Mutating a minibinder against nucleoside 2-deoxyribosyltransferase

The target is nucleoside 2-deoxyribosyltransferase from Betaproteobacteria.

Target sequence: MKRIYLAGPDVFFSDATERAKLHKQLVRDFGFKPLHPVDQEEIEASAIYHHNIRLLDQADAVLANITPFRGAEIDTGTAFEIGYAVAQGLPVFTYRSTADTVLDTVREHYSPVVLDPASQIWRDRNGALIEDFGLPSNLMVAISTEFVHGSFTDALIAAQDYFKAIG

Starting binder: SSSDGAGSGESIEGLEARIAELEAELAELAAEARELEAKVGNDEEIFEQLHELIKVIVEFLAVLWEVKEALARAKAQ

Predicted complex (target, then binder):
């Protein structure tokens, strides 16, 4: 039975308990075992960190919600967990419900964005360069993972296809 | 032996057509699942609908994989 670590900002949402219940059930319906960070009693930061790392060490794959959180970026904890999983050689299926690029996302959260006519570089309202590779996230995440434009279910379908293919 | 249209008698062309049909059905089911996921909240009835739909999706995936394996075997002949 393949073990799937569930990463994302979902644990911070007001409906986190309901989302966790749903996602764990969907993982089980696909015949996988869910490894969910909310399935622990720890309240101390160091203990929570080590618990989550132990779950990642047991995982066969990661599903990661890369929907922008508290701005235009991926949840920082999720990005860390993705990097950890990639370094372990695990397949990572990132998912997001829109086809927005980094530029689209920055424009949505930090208007105005400006195209510098001399350099053809996009910059945000503070003058910082905006990545313009047509990718759904920062290139370090987008290149190292398998992006799924869709929902949690679409990411599970992708994981199922992956495990059947290597199987 | 199997009945008419069952099993190993299918052509490569027939298996490819069956895969395309299953993939089209799966895409529609996945779209329905996305809609239910977006509105489930703590609505128990929608939660149950989504759970039942996922069972159907998993069954379709199992069949799709079997047909893909049959196609691979047919092409290896």

Every structure here, and every gain, loss or tie in binding, is a computational estimate rather than a measurement.

1. The first candidate mutates the binder from E to R at position 37 and L to T at 61. E37 hydrogen-bonds to target S151, T153 and the backbone of F152 and T153, while L61 rests against target F30 and I157. Following these mutations, predicted binding is much weaker. No reliable pose emerges, plausibly because arginine cannot replace glutamate as a hydrogen-bond acceptor.

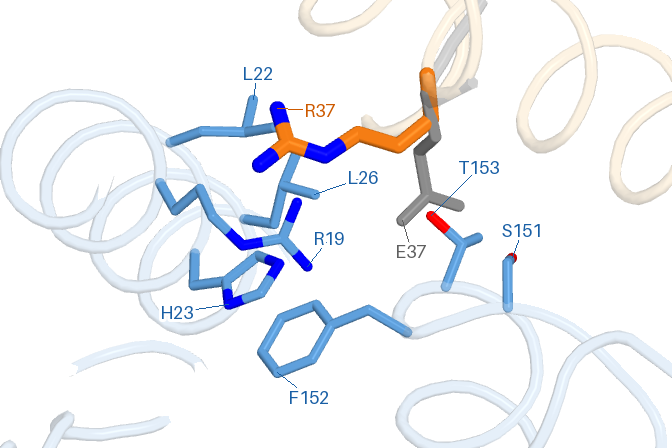
E to R at 37, overlaid on the parent's pose near target S151 and T153, with the old side chain gray, the new orange and target residues blue. The close-ups each come from a single predicted structure, whose polar contacts are dashed; the text counts only contacts that most of the models share.

2. L to I at position 61 alters the second helix's contact with target F30 and I157. This is computed to favor binding, and the candidate becomes the parent. I61 touches target I157 and Q160, while binder I57 picks up F30 and binder A33 and I54 lose target T153. The branching of isoleucine may reseat the helix.

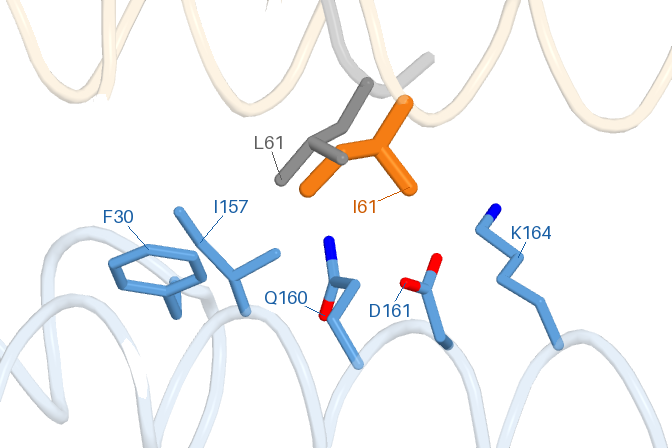
L to I at 61, with target F30, I157 and Q160.

3. N to G at position 42 changes a loop residue touching target E18, and F to Y at 47 changes a ring lying against target L22 and Q25. Against the parent, this candidate wins on predicted affinity, so both mutations stay. G42 only grazes E18, while Y47 keeps the ring's contacts and hydrogen-bonds to target D29. The added hydroxyl may explain the gain, though neither mutation is tested alone.

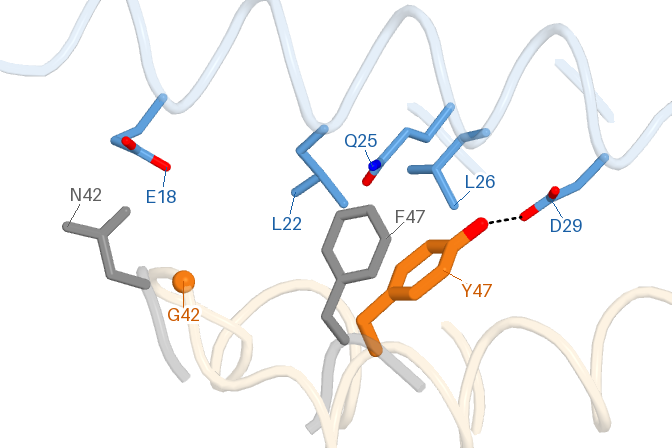
F to Y at 47 and N to G at 42, with target E18, Q25 and D29.

4. Next come A to Q at position 30, E to Y at 37, G to K at 42 and W to M at 65. A30 and G42 make marginal contact, E37 holds its hydrogen bonds, and W65 meets target D161, K164 and A165. The candidate is predicted to bind far more weakly. Q30 bonds to target D154, Y37 to target H23 and K42 to target E18, but M65 retains only K164. The additions apparently cannot repay the lost glutamate bonds and tryptophan surface.

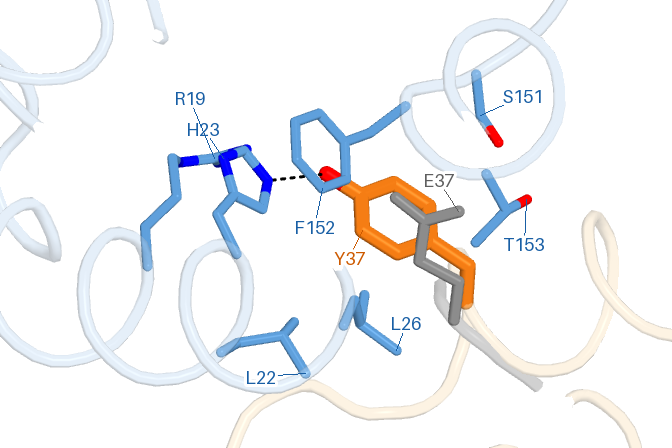
E to Y at 37, with target H23, F152 and T153.

5. G to I at position 41 and K to R at 55 replace residues with no lasting target contact. The pair is neutral for predicted binding, and the parent stays. I41 reaches target E18, R19 and L22, R55 stays free, and binder E37 loses target L26. The added packing brings no evident benefit.

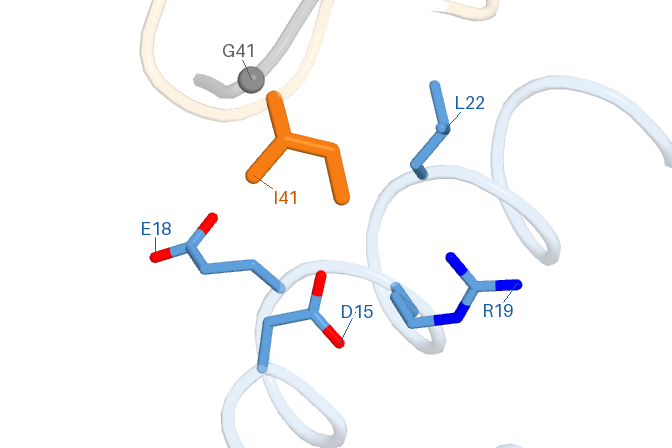
G to I at 41, with target E18, R19 and L22.

6. This candidate combines G to E at position 14, Y to M at 47, I to A at 54 and I to Y at 61. G14 is outside the interface, Y47 bonds to target D29, I54 touches target D29 and F30, and I61 meets target Q160. It loses to the parent on modelled affinity. E14 stays free, A54 keeps both contacts and Y61 adds target I157 and D161. M47 gives up target Q25 and the D29 bond, a possible source of the loss.

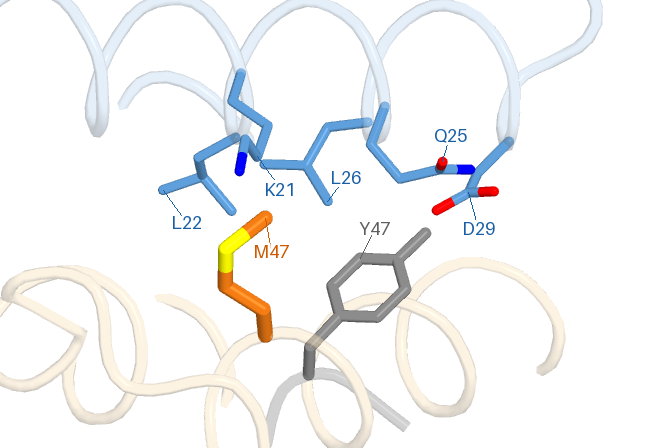
Y to M at 47, with target K21, L22 and D29.

7. Y to L at position 47 and L to A at 50 alter residues covering target L22, Q25, L26 and D29. Afterward, expected binding is far weaker. The binder has no dependable placement, perhaps because the smaller side chains leave this target helix poorly covered.

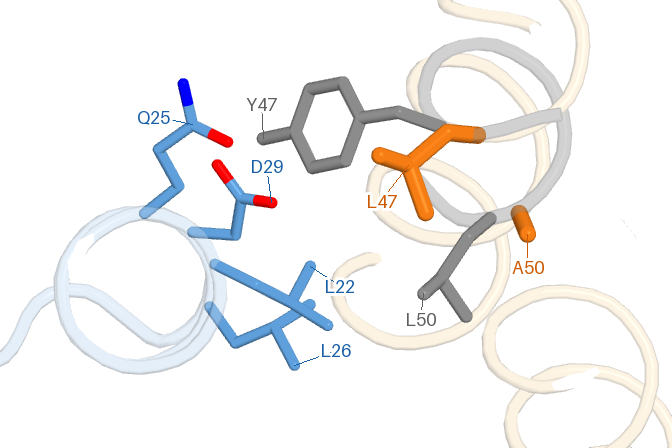
Y to L at 47 and L to A at 50, overlaid on the parent's pose near target L22 and L26.

8. G to P at position 42 replaces a loop residue that just brushes target E18. This is strongly unfavorable for predicted binding. No clear pose remains, and proline's restricted backbone probably distorts the turn between the binder's helices.

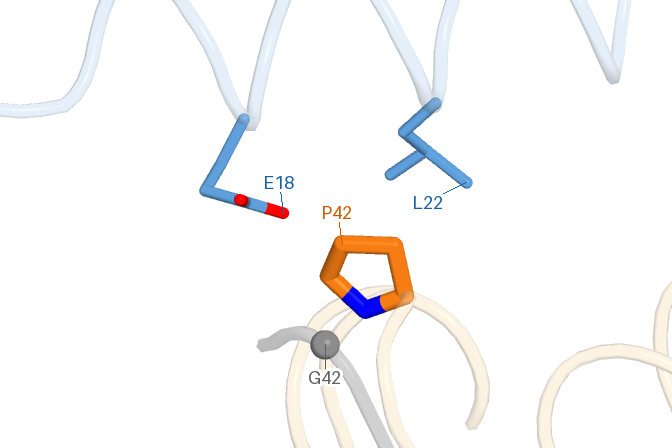
G to P at 42, overlaid on the parent's pose near target E18 and L22.

9. Here the mutations are R to E at position 34, E to V at 37, I to W at 61 and A to W at 62. R34 forms a salt bridge with target D154, E37 bonds to target S151 through T153, I61 touches target Q160, and A62 skims target K164. The candidate loses heavily on computed affinity. Its placement is uncertain, with charge repulsion, lost hydrogen bonds and crowding all possible causes.

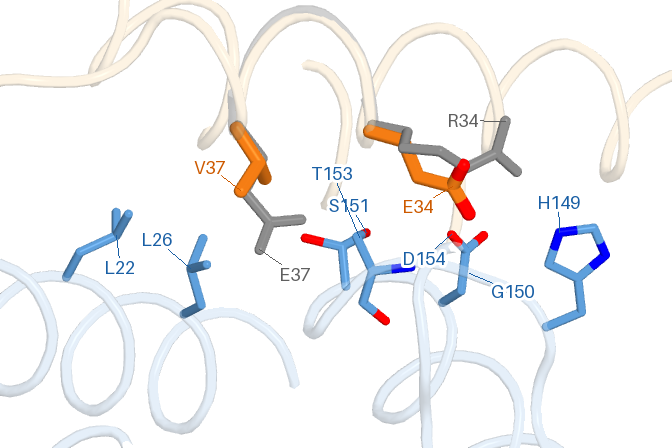
E to V at 37 and R to E at 34, overlaid on the parent's pose near target T153 and D154.

10. A to H at position 33 and E to Y at 37 both sit by target T153, which A33 grazes and E37 hydrogen-bonds. The resulting binder is modelled to bind much more weakly. It finds no settled pose, suggesting again that a ring cannot stand in for the carboxylate.

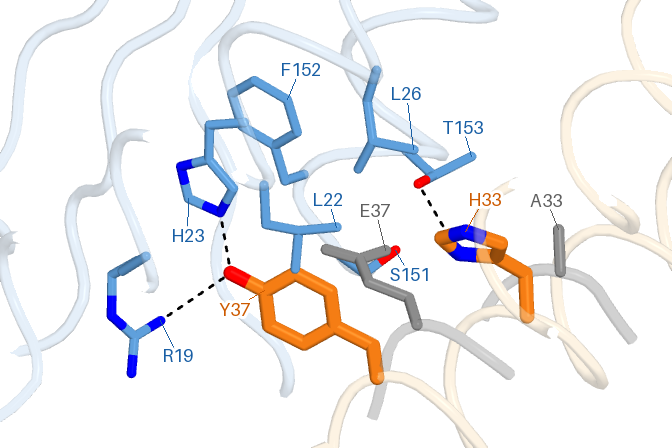
E to Y at 37 and A to H at 33, with target S151 and T153.

11. The next set is G to Y at position 42, H to R at 51, A to V at 62 and K to G at 68. H51 hydrogen-bonds to target D29, while the others make little or no contact. The combination is highly unfavorable for computed binding. With no trustworthy pose, the cause is open: replacing histidine, enlarging the loop residue or putting glycine in a helix could each hurt.

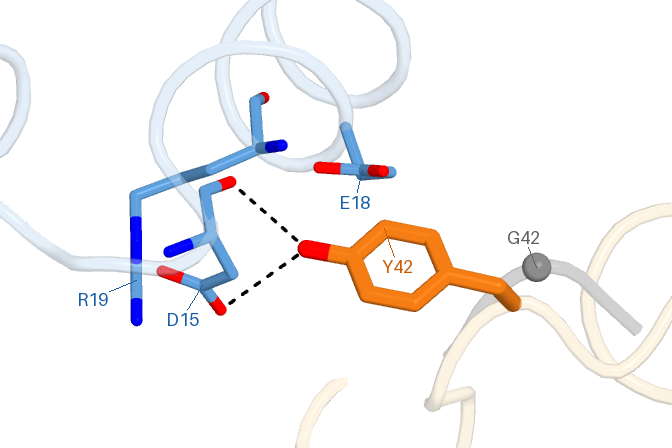
G to Y at 42, with target D15, E18 and R19.

12. Y to L at position 47, L to V at 50, I to E at 54 and W to F at 65 span the second helix. The first three residues cover the target from L22 to F30, and W65 bonds to target D161. Predicted affinity falls far below the parent's. No convincing pose results. Besides the reduced packing surface, E54 may repel target D29.

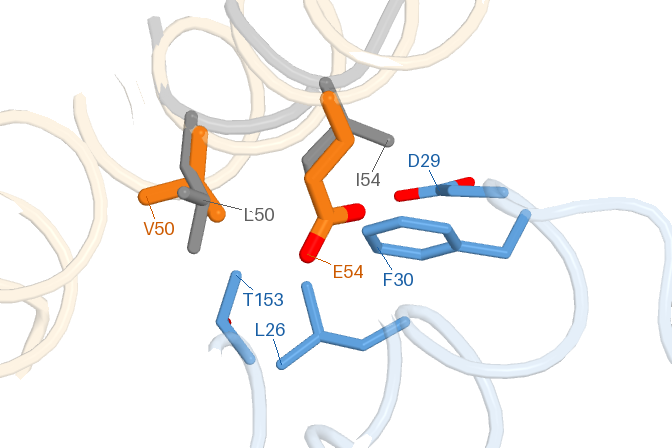
I to E at 54 and L to V at 50, overlaid on the parent's pose near target L26, D29 and F30.

13. This candidate carries R to N at position 34, E to T at 37, V to M at 40 and H to R at 51. The old residues engage target D154, S151 through T153, L22 and D29, respectively. Binding is predicted to be much weaker. The pose is unresolved, plausibly because several polar anchors change at once.

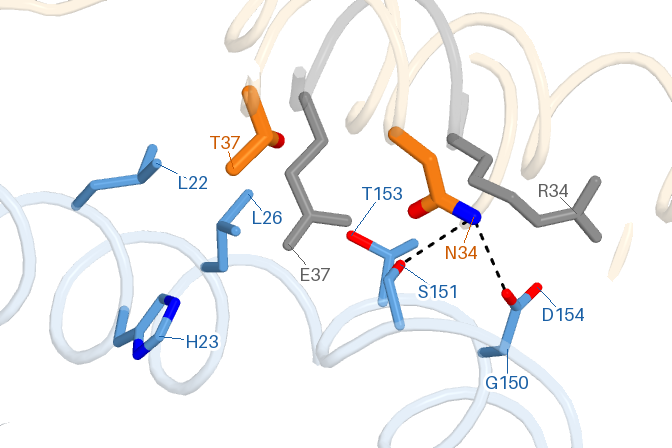
E to T at 37 and R to N at 34, with target S151, T153 and D154.

14. G to I at position 41 returns with I to A at 54, V to A at 58 and A to D at 62. G41 has no steady partner, I54 and V58 touch target F30, and A62 skims target K164. The set is favorable for predicted binding and becomes the parent. I41 meets target D15, E18 and R19, both alanines keep F30, and the A58 backbone bonds to target Q160. D62 also bonds to Q160 and forms a salt bridge with K164, although binder Y47 loses its bond to target D29. Smaller side chains may let the helix sit closer, but no single mutation can take the credit.

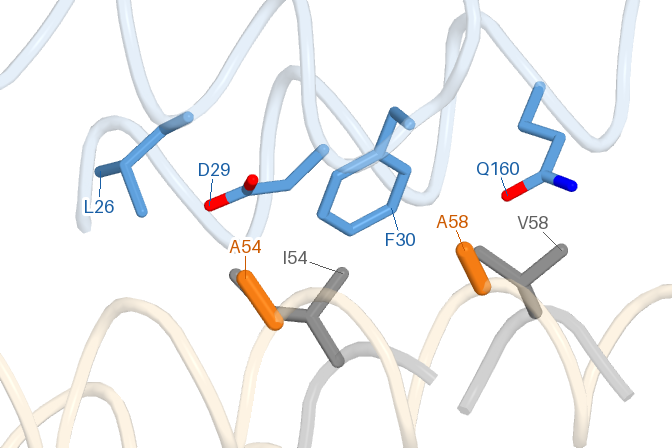
I to A at 54 and V to A at 58, with target D29, F30 and Q160.

15. E to L at position 37 replaces only the glutamate bonded to target S151, F152 and T153. Against the parent, it loses badly on predicted affinity. No reliable pose survives. Leucine is similar in size, so the missing carboxylate is the likely reason.

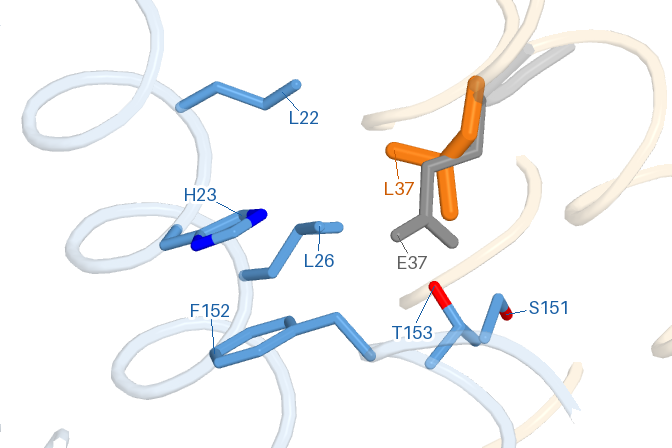
E to L at 37, with target S151, F152 and T153.

16. A to K at position 33 changes a contact with target T153, and I to L at 61 changes contacts with target I157 and Q160. Following both, computed binding is far weaker. The binder cannot be placed with confidence. Since the starting design docks with L61, suspicion falls on lysine crowding T153.

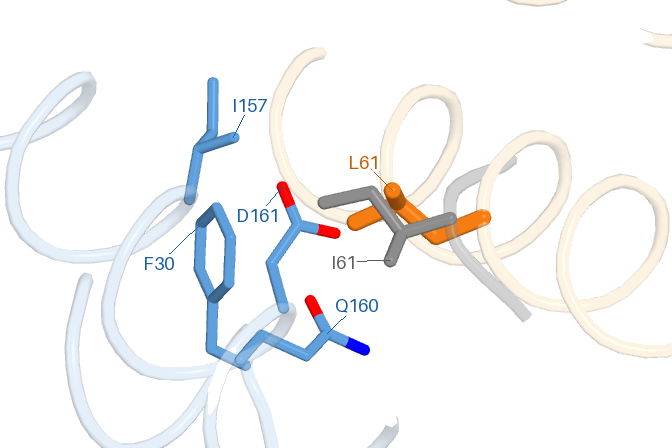
I to L at 61, overlaid on the parent's pose near target I157 and Q160.

17. A to R at position 33 joins R to K at 34, E to K at 37 and I to V at 57. The first three residues engage target S151 through D154, and I57 lies against target F30 and I157. Together the mutations are very unfavorable for modelled binding. No credible pose appears, and losing the glutamate could be enough to explain that.

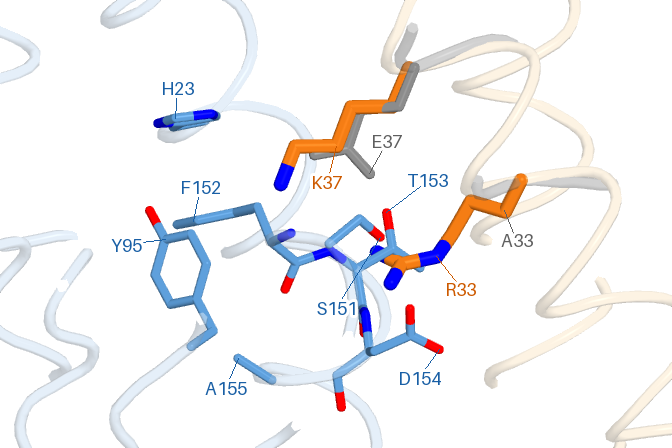
E to K at 37 and A to R at 33, overlaid on the parent's pose near target S151, T153 and D154.

The best design is candidate 14, predicted to bind far better than the start. It carries I41, G42, Y47, A54, A58, I61 and D62.

Final binder: SSSDGAGSGESIEGLEARIAELEAELAELAAEARELEAKVIGDEEIYEQLHELAKVIAEFIDVLWEVKEALARAKAQ

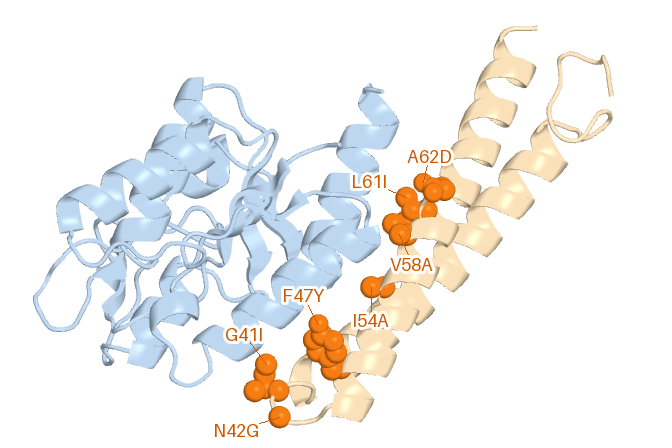
The final complex, with the target pale blue, the binder pale orange and side chains that differ from the start as orange spheres.

The predictions most clearly favor glutamate at binder position 37, accepting hydrogen bonds from target S151 through T153. Every candidate that replaces it fares much worse. Beside it, they favor a small residue at 33 and arginine at 34 facing target D154, though that evidence comes from combined mutations.

Along the second helix, the favored design covers target L22 through D29 with Y47, L50 and H51, and target F30 and I157 with alanines at 54 and 58 and isoleucines at 57 and 61. Binder D62 and W65 engage target Q160, D161 and K164. Of these, only I61 is tested alone. In the loop, the predictions favor glycine at 42 and argue against proline there. Less directly, they discourage bulk at 33, acids at 34 or 54, and shrinking 47, 50 or 65.